Redesigning an antibody Fv against a plasmid stabilization system protein

The surface covered by this antibody Fv was a stretch of helix, part greasy and part acidic, together with a nearby loop. It belonged to a plasmid stabilization system protein from Gammaproteobacteria. All structures and changes in binding described here were computed predictions, and none was observed in an experiment.

Target sequence: MRFEYSFAFRDQLHDRFYYLARHIGQIATQELLDSFIAGFEGRVNGHPESTPLCIEAADLGFTTYHDYVDPKLQLRAIYRFSESEGIVYPLLFLSTKQSIRQALIQYCLRQ

Starting antibody: VH: QVQLQESGPGLVAPSQSLSITCTVSGFSLTSYSVNWVRQPPGKGLEWLGMINKRGQTAYNSALKSRLSISKDNSKSQVFLKMNSLHTDDTARYYCARTGNLALDYWGQGTTLTVSS VL: DIVLTQSPASLSASVGETVTITCRASGNVGKLLAWYQQKQGKSPQLLVYYADTLQDGVPSRFSGSGSGTQYSLKINSLQPDDFGSYYCQHLLNYPRTFGGGTKLEIK

Computed backbone of the complex, before any changes:
């Protein structure tokens, strides 16, 4: 299964990297974020629709988006799956403390 | 099956250098970090350092001037080098894999004795 | 560097008793703390990761708890096979130091 990460996701990952690196150093930060991505891809690669639907996305009319959460890392990925293409499209990378709704609105305004 | 096995010289004279090899199987060094840990006779565990899947390293703060960790992904081997050995470096040396942010699999260890 | 202080350094207990070992960190480690068991003459074995999650195959009489700087390992209904040394380790940043160990002797 292929993963095609949005620019928004990559920018958010980059911002999180620099935030965490100031607190735990660059190497530990890279390892933590690598672990999140591996867990996300591992869960989604076999069962891309096994995570809950993203309620905030559905409220905005986007009914096919899912919410993956790693509760130990307190990080999440908002993504959709295209069955016809066999591609997962991760849209947003957030902490569990960030507003999904505000992040989705901001993403839509930049399109 | 995940396995790690250490091999080293057993006995080395002071001031010389040590090279220990960790051979792994059942997982790839491109996917997991490997750590070195030592235990002097009758004492506790001391973390020495690690090399991660990206080849980045970190070391024990007190020992880092004497330590070097490297790997060969194609041979499934991780190497520990320690220079300027002292008798205080006498210990059992382990390699261990990082999984779920813990050392989930350990080798049996190899004993190093530093003695004239 | 984060220093881990284990208490007690040693203890004796009888089969069937419940014991608790503590690990205090010099700074907040965010539940990134593991517990290991080392039986005499053997390699360490992972018991608990992320402060409270049991490694597969570990008996349920072992449990971990804690947050911030204070962590504990509890062993219910102590068995003869449980004697040996116990170590905590933090995995927040580098170096990933160990505690000094706790030797558990069965009476």
């Amino acid at each position: 299964m292929r993963f095609e990460y949005s620019f928004a996701f990559r920018d958010q990952l980059h911002d999180r990297f620099y935030y965490l690196a100031r607190h735990i150093g660059q190497i530990a930060t890279q390892e933590l974020l690598d672990s999140f991505i591996a867990g996300f891809e591992g869960r989604v690669n076999g069962h891309p629709e096994s995570t809950p639907l993203c309620i905030e996305a559905a409220d905005l009319g986007f009914t096919t988006y899912h919410d993956y959460v790693d509760p130990k890392l307190q990080l999440r990925a908002i993504y959709r799956f295209s069955e016809s293409e066999g591609i997962v499209y991760p849209l947003l990378f957030l902490s569990t403390k960030q507003s999904i709704r505000q992040a989705l609105i901001q993403y839509c305004l930049r399109q | 099956q995940v396995q790690l096995q250490e091999s080293g010289p057993g006995l080395v004279a002071p001031s010389q250098s040590l090279s220990i090899t960790c051979t792994v199987s059942g997982f790839s060094l491109t996917s997991y970090s490997v750590n070195w840990v030592r235990q002097p006779p009758g004492k506790g565990l001391e973390w020495l350092g690690m090399i991660n899947k990206r080849g980045q390293t970190a070391y024990n703060s007190a020992l880092k001037s004497r330590l070097s960790i490297s790997k060969d992904n194609s041979k499934s081997q991780v190497f520990l080098k320690m220079n300027s050995l002292h008798t205080d470096d006498t210990a059992r040396y382990y390699c261990a894999r990082t999984g779920n942010l813990a050392l989930d699999y350990w080798g049996q260890g190899t004993t190093l004795t530093v003695s004239s | 560097d984060i220093v881990l202080t284990q208490s007690p350094a040693s203890l004796s207990a009888s089969v069937g008793e419940t014991v608790t070992i503590t690990c205090r960190a010099s700074g907040n480690v965010g539940k990134l703390l593991a517990w290991y068991q080392q039986k005499q003459g053997k390699s360490p074995q992972l018991l608990v990761y992320y402060a409270d999650t049991l490694q597969d195959g570990v008996p349920s009489r072992f449990s971990g708890s804690g947050s911030g700087t204070q962590y504990s390992l509890k062993i219910n209904s102590l068995q003869p096979d449980d004697f040996g040394s116990y170590y905590c380790q933090h995995l927040l940043n580098y170096p990933r130091t160990f505690g000094g160990g706790t030797k558990l002797e069965i009476k």

Antibody residues are marked HC for the heavy chain and LC for the light chain, and are numbered sequentially along each. Residues without either mark belong to the target.

At the start, Ile24 lay against LC Leu92 and LC Asn93, Ile27 against HC Gln56 and LC Tyr94, and Ala28 against that same tyrosine. Glu31 took hydrogen bonds from HC Asn52 and LC Tyr94 and formed a salt bridge with LC Arg96. HC Lys53 and HC Arg54 reached Asp34, while LC Tyr50 met the loop at Lys72. A script chose the edits, and each trial was built on the running best and compared with it.

Trial 1. For binding to the target, tyrosine in place of HC Asn52 was predicted to be beneficial. The asparagine in CDR-H2 had offered a hydrogen bond to Glu31, whereas the ring lay across Ile27, Gln30 and Glu31 and hydrogen-bonded to Asp34. Around it, HC Ser33 picked up a hydrogen bond to Glu31, HC Met50 settled against Ile27, and HC Leu101 against Glu31. HC Lys53 and HC Arg54 lost their contacts, including the arginine's salt bridge to Asp34, but the broader packing apparently outweighed that. The edit was carried forward.

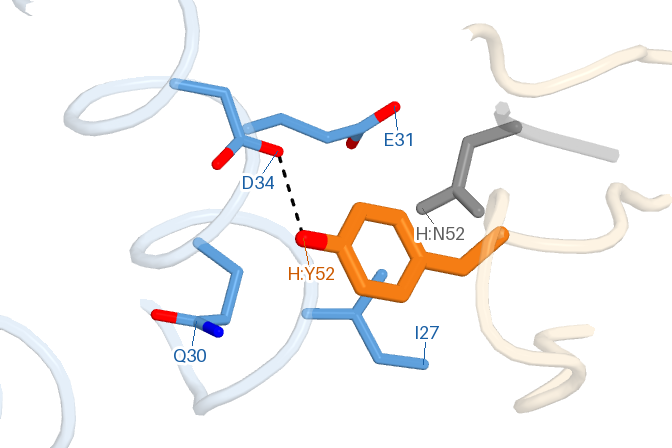
Tyrosine in place of HC Asn52, with the old side chain in gray, the new one in orange, and the target's Ile27, Gln30, Glu31 and Asp34 in blue. Dashes in these pictures mark polar contacts in a single prediction; a bond that most other predictions lack is treated as absent in the text.

Trial 2. With lysine in place of LC Arg96, predicted affinity sank far below the running best. Both residues formed a salt bridge from CDR-L3 to Glu31, and HC Arg54 even regained its bridge to Asp34, so the contacts did not explain the loss. Possibly arginine's flat guanidinium group held the carboxylate in a geometry that an amine could not match. The arginine stayed.

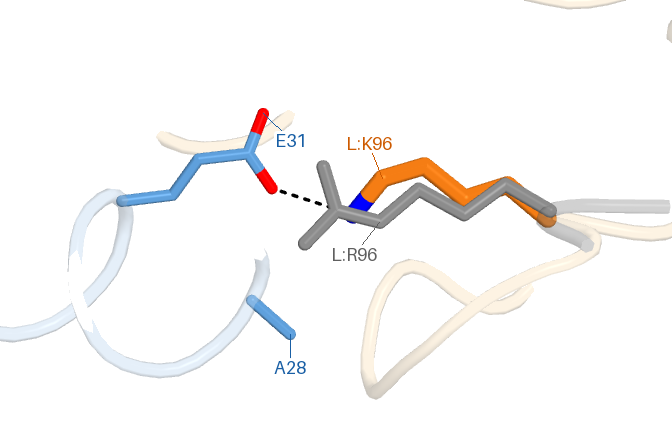
Lysine in place of LC Arg96, beside Ala28 and Glu31.

Trial 3. Serine in place of LC Tyr50, with aspartate in place of LC Thr53, improved modelled engagement of the target. Both positions faced the loop from CDR-L2. The tyrosine had rested on Lys72 and Leu73; the serine gave up Leu73 but still touched Lys72 and made a backbone hydrogen bond to it. The aspartate turned the threonine's hydrogen bond to Lys72 into a salt bridge, and LC Lys31 also came against that lysine. Better charge pairing was a plausible cause, although the edits were not tested separately. Both were carried forward.

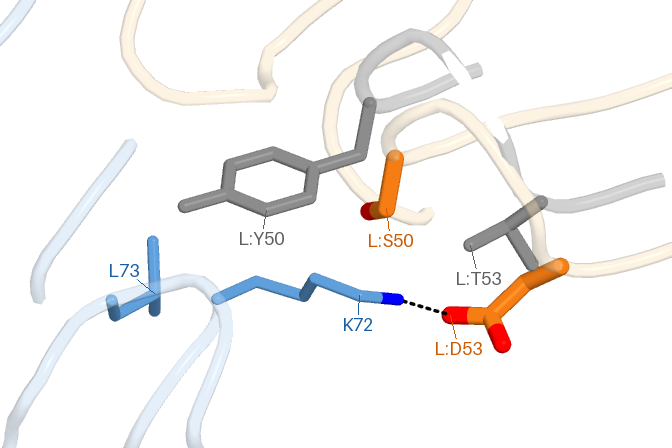
Serine in place of LC Tyr50 and aspartate in place of LC Thr53, with Lys72 and Leu73.

Trial 4. With aspartate in place of HC Ser33 and arginine in place of HC Leu101, the binder was predicted to grip the target far worse. In CDR-H1, a hydrogen bond to Glu31 gave way to a negative charge right beside that glutamate. In CDR-H3, the arginine left the leucine's seat on Glu31, Leu32 and Ser35, instead hydrogen-bonding to Ser35, pairing with Asp70 and touching Leu73. HC Arg54 regained Asp34, while HC Met50 lost Ile27. Repulsion and lost packing could each have outweighed the new salt bridges, and neither edit was kept.

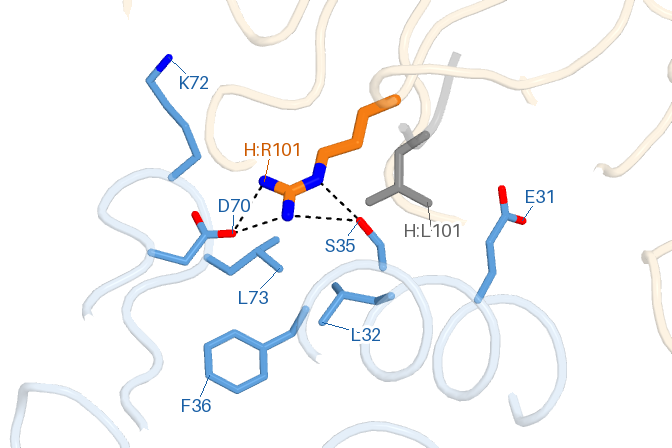
Arginine in place of HC Leu101, with target residues including Glu31, Leu32, Ser35, Asp70 and Leu73.

Trial 5. Phenylalanine in place of LC Tyr94 was computed to be very harmful to binding. The ring still covered Ile27 and Ala28, but without the hydroxyl its hydrogen bond to Glu31 was gone. Since no other contact changed, that bond was the likely cause: a carboxylate enclosed in an interface needs donors to replace the water it has shed. The tyrosine stayed.

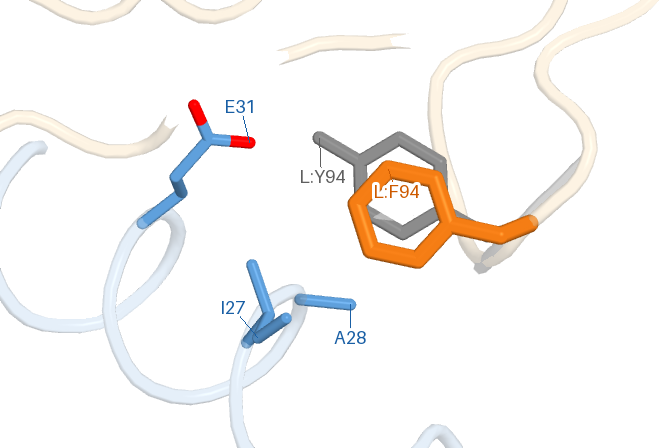
Phenylalanine in place of LC Tyr94, with Ile27, Ala28 and Glu31.

Trial 6. The variant with glutamate in place of HC Asn100 had a predicted affinity below the running best. Old and new side chains alike only grazed Ser35, but the neighbouring HC Leu101 lost its contact with Leu32. That loss, or an extra negative charge facing an acidic helix, may have been responsible. The edit was dropped.

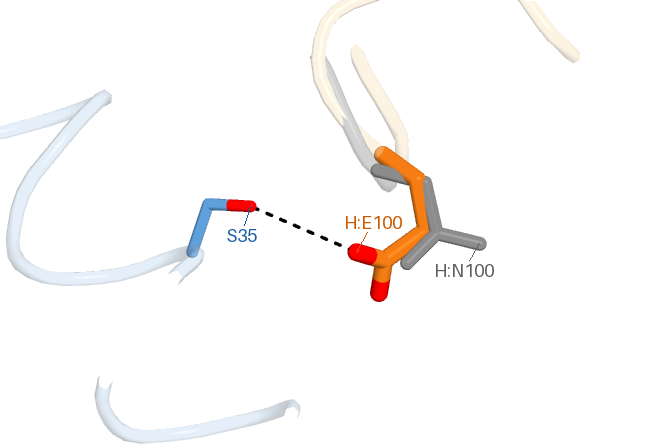
Glutamate in place of HC Asn100, near Ser35.

Trial 7. Serine in place of HC Ala58 left modelled engagement comparable to the running best. The alanine had no consistent contact with the target, and the serine merely brushed Ile27. At this edge of CDR-H2 a small hydroxyl seemed to add little and cost little, and the alanine was retained.

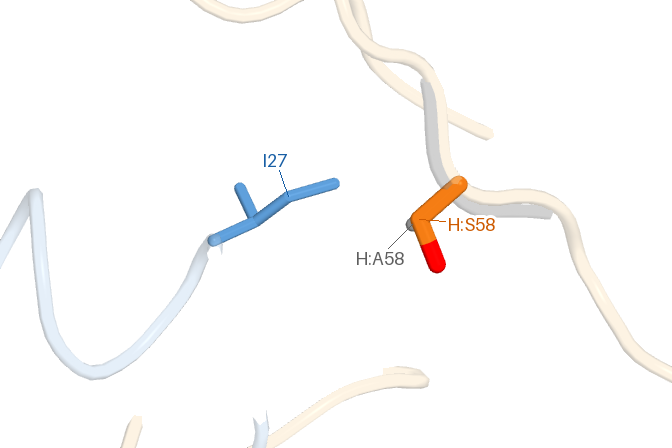
Serine in place of HC Ala58, near Ile27.

Trial 8. With tyrosine in place of HC Met50, the binder's predicted grip was far worse. The methionine had lain against Ile27, and the variant could not be placed reliably on the target, so there were no new contacts to read. A rigid ring may not have fitted the space that a flexible chain had filled. The edit was discarded.

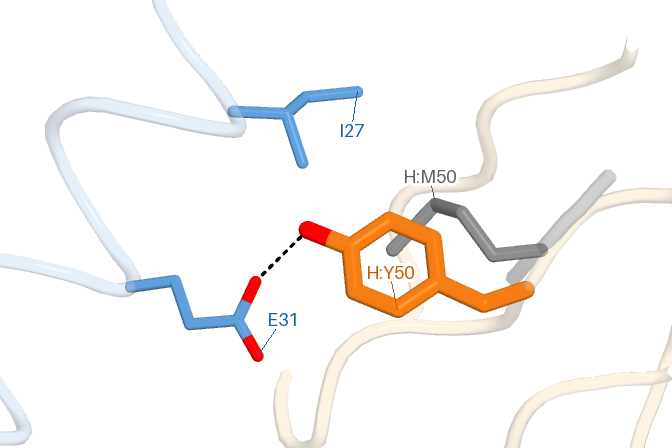
Tyrosine in place of HC Met50, with Ile27 and Glu31.

Trial 9. For binding to the target, arginine in place of HC Met50 was predicted to be very harmful. Again no dependable complex emerged, even though Glu31 was nearby as a possible charge partner. Taken with the tyrosine, this suggested that the spot beside Ile27 suited a modest nonpolar side chain and had little tolerance for larger ones with polar ends. The methionine stayed.

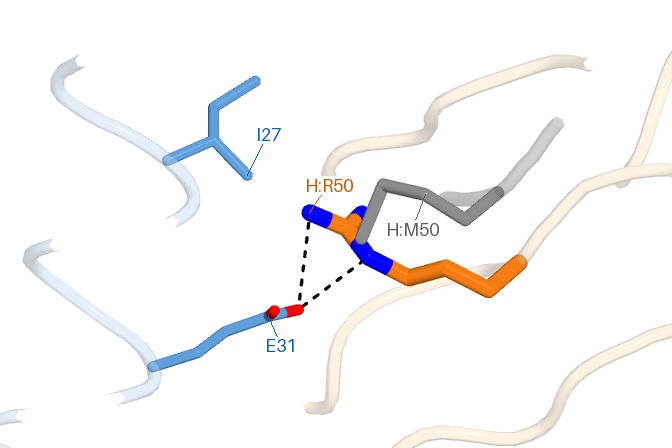
Arginine in place of HC Met50, with Ile27 and Glu31.

Trial 10. With methionine in place of LC Leu32 and leucine in place of LC Asp52, expected affinity fell far below the running best. LC Leu32 had only skimmed the target's Leu32 and Leu73, whereas LC Asp52 had formed a salt bridge with Lys72. Losing that charge was the more obvious suspect, but the variant's position on the target was too uncertain to apportion the damage. Neither edit was kept.

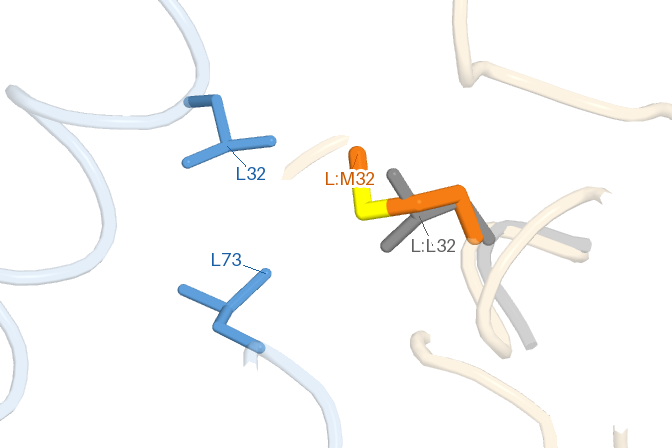
Methionine in place of LC Leu32, with the target's Leu32 and Leu73.

Trial 11. Tryptophan in place of LC Asp53 sharply reduced modelled engagement. It exchanged a salt-bridge partner of Lys72 for a bulky neutral ring, and no trustworthy arrangement of the complex was found. Lost charge, added bulk or both could have accounted for this. The aspartate stayed.

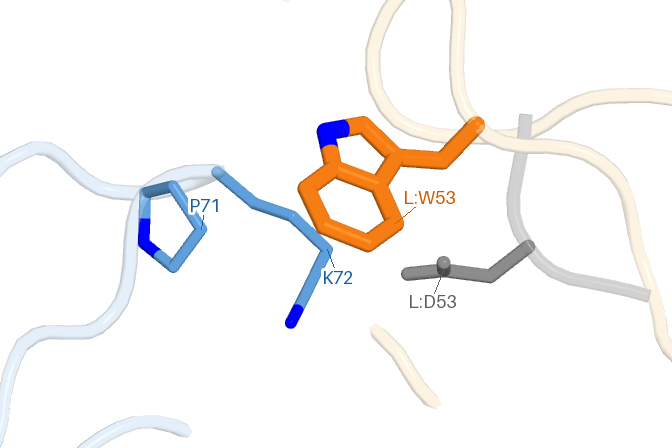
Tryptophan in place of LC Asp53, with Pro71 and Lys72.

Trial 12. With threonine in place of HC Tyr52 and serine in place of HC Thr57, the binder was predicted to hold the target far less well. The variant had no well-defined placement. HC Thr57 had been in only glancing contact with Ile27, whereas the tyrosine had spanned the helix from Ile27 to Asp34, well beyond a threonine's reach. Removing the ring was probably the larger injury, though the trial did not isolate it. Both edits were dropped.

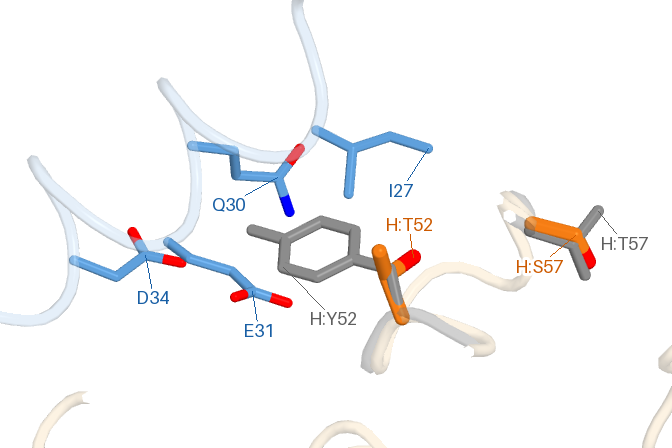
Threonine in place of HC Tyr52 and serine in place of HC Thr57, with Ile27, Gln30, Glu31 and Asp34.

Trial 13. Glutamine in place of HC Thr98, with tyrosine in place of HC Leu101, was computed to be harmful to binding. The glutamine hydrogen-bonded to Glu31, which the threonine had hardly reached, but HC Ser33 lost its own bond to that residue. The tyrosine kept only Ser35 among the leucine's partners, and HC Met50 came away from Ile27. HC Arg54 returned to Gln30 and Asp34, and LC Tyr94 leaned onto Glu31. These gains apparently fell short of the packing given up, and the pair was not kept.

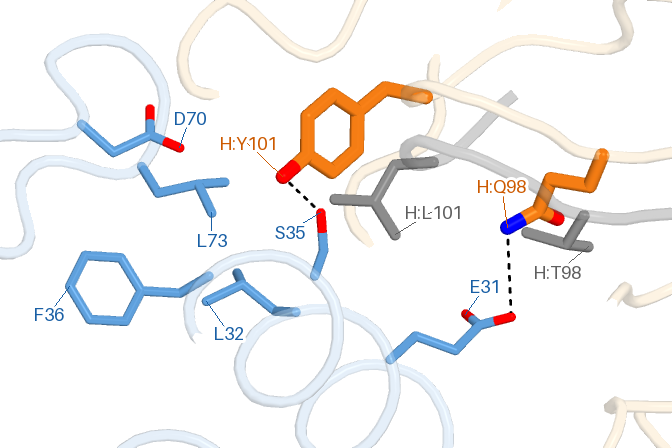
Tyrosine in place of HC Leu101 and glutamine in place of HC Thr98, with target residues including Glu31, Leu32 and Ser35.

Trial 14. With tyrosine in place of LC Lys31 and lysine in place of LC Asn93, predicted affinity rose above the running best. The partners were unchanged, Lys72 for the CDR-L1 position and Ile24 for the CDR-L3 position, so the contacts gave no clear explanation. The tyrosine may have relieved repulsion between neighbouring lysines, and the new lysine's long aliphatic stem may have suited Ile24. Neither could be credited alone, and both were carried forward.

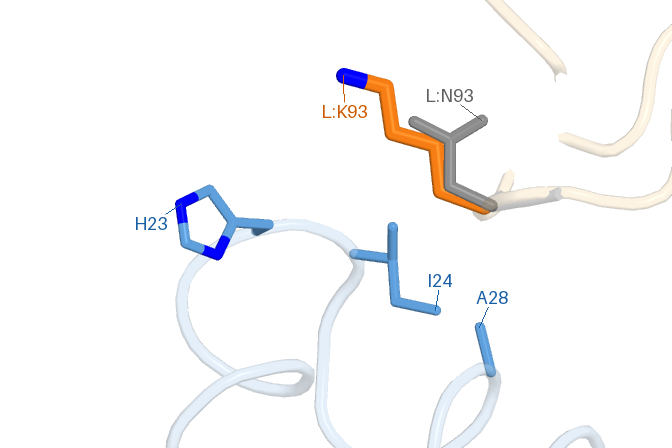
Lysine in place of LC Asn93, with His23, Ile24 and Ala28.

Trial 15. Aspartate in place of HC Ser33, with leucine in place of HC Ala58, greatly reduced modelled engagement. The serine had hydrogen-bonded to Glu31 and the alanine had just brushed Ile27, but the variant could not be docked with any certainty. As in trial 4, an acid next to Glu31 was a likely liability, though crowding by the leucine could not be excluded. Both edits were discarded.

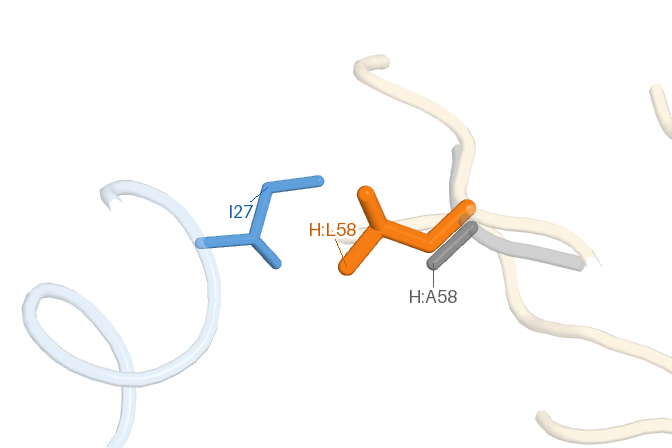
Leucine in place of HC Ala58, near Ile27, with the variant laid onto the earlier design's pose.

Trial 16. With asparagine in place of HC Tyr52 and aspartate in place of LC Tyr31, the binder's predicted grip was worse. The asparagine restored the starting arrangement, bonding to Glu31 while HC Arg54 returned to Gln30 and Asp34 and LC Tyr94 rested on Glu31. Gone were the ring's contacts and those that had arrived with it at HC Ser33, HC Met50 and HC Leu101. The aspartate, despite its complementary charge, scarcely met Lys72. Lost packing at either site could have contributed, and both tyrosines stayed.

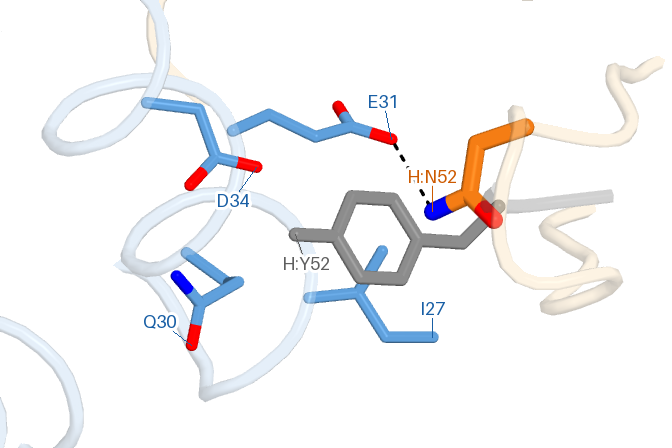
Asparagine in place of HC Tyr52, with Ile27, Gln30, Glu31 and Asp34.

Trial 17. For binding to the target, isoleucine in place of LC Asp53 with phenylalanine in place of LC Tyr94 was predicted to be harmful. The isoleucine made no lasting contact where the aspartate had paired with Lys72. The phenylalanine again kept Ile27 and Ala28 but lost the bond to Glu31, and LC Leu32 gained a contact with Leu73. The setback was milder than for phenylalanine alone in trial 5, but the running best had changed in between, so this was no evidence that isoleucine helped. Neither edit was kept.

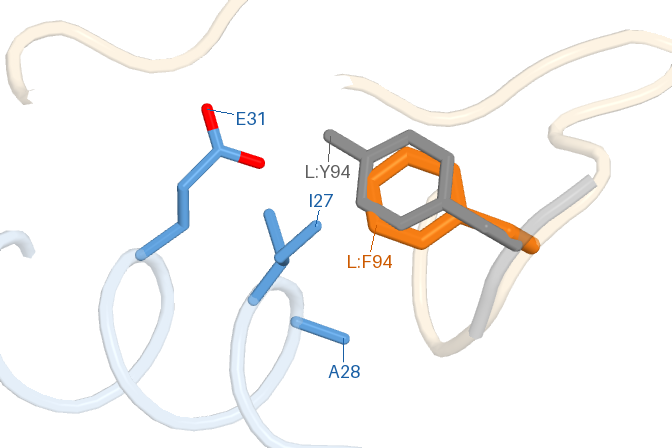
Phenylalanine in place of LC Tyr94, with Ile27, Ala28 and Glu31.

Trial 18. The variant with glutamate in place of HC Leu101 and glycine in place of LC Tyr31 had an expected affinity far below the running best. The glutamate hydrogen-bonded to Ser35 but gave up the leucine's packing and brought another acid toward Glu31. The glycine left no side chain to meet Lys72. HC Arg54 bridged to Asp34 and LC Tyr94 touched Glu31, which apparently did not make up for these losses. Both edits were dropped.

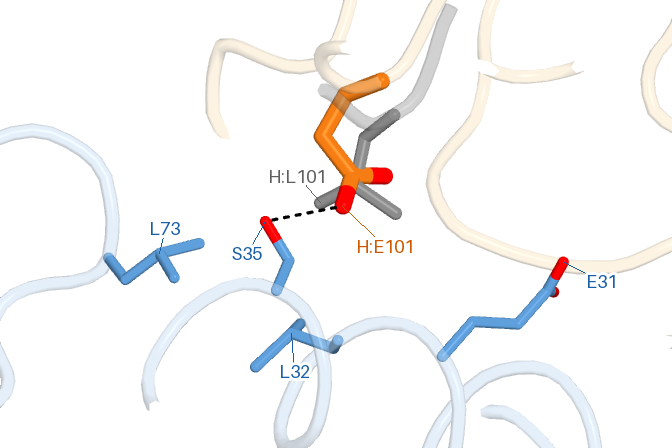
Glutamate in place of HC Leu101, with Glu31, Leu32, Ser35 and Leu73.

The best design overall was the one from trial 14, which was predicted to bind far better than the starting antibody and had a confidently modelled interface. It carried tyrosine in place of HC Asn52, tyrosine in place of LC Lys31, serine in place of LC Tyr50, aspartate in place of LC Thr53 and lysine in place of LC Asn93.

Final antibody: VH: QVQLQESGPGLVAPSQSLSITCTVSGFSLTSYSVNWVRQPPGKGLEWLGMIYKRGQTAYNSALKSRLSISKDNSKSQVFLKMNSLHTDDTARYYCARTGNLALDYWGQGTTLTVSS VL: DIVLTQSPASLSASVGETVTITCRASGNVGYLLAWYQQKQGKSPQLLVYSADDLQDGVPSRFSGSGSGTQYSLKINSLQPDDFGSYYCQHLLKYPRTFGGGTKLEIK

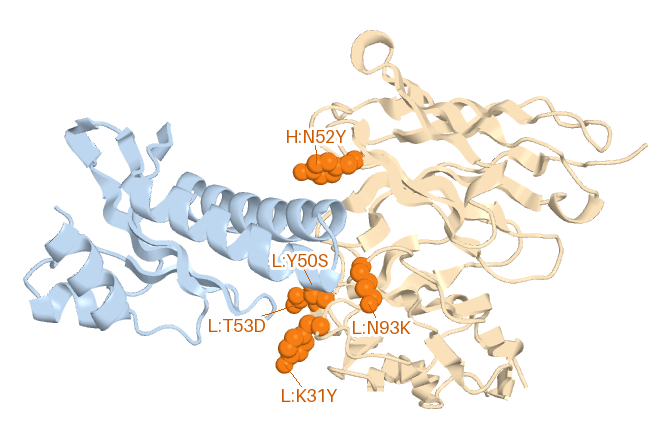
The whole final complex, with the target in pale blue, the binder in pale orange and the side chains that differ from the start as orange spheres.

On this target, the predictions favored surrounding Glu31 with particular partners: a serine hydroxyl at HC 33, a tyrosine hydroxyl at LC 94 and arginine at LC 96. Along the helix they favored tyrosine at HC 52, reaching from Ile27 to Asp34, methionine at HC 50 against Ile27, and leucine at HC 101 over Leu32 and Ser35. HC Gln56 added cover for Ile27, LC Leu92 and LC Lys93 covered Ile24, and HC Lys53 paired with Asp34 in the final model. At the loop, the favored setting for Lys72 was aspartate at LC 52 and LC 53, a small serine at LC 50 and tyrosine at LC 31, although several of these were only tested in pairs.

The predictions argued against adding acids near Glu31, putting larger residues at HC 50, removing the aspartates beside Lys72, and making even conservative swaps at LC 94 or LC 96. They also gave little reason to trade packing for an extra polar contact, since the salt bridge from HC Arg54 to Asp34 kept returning in variants expected to bind less well.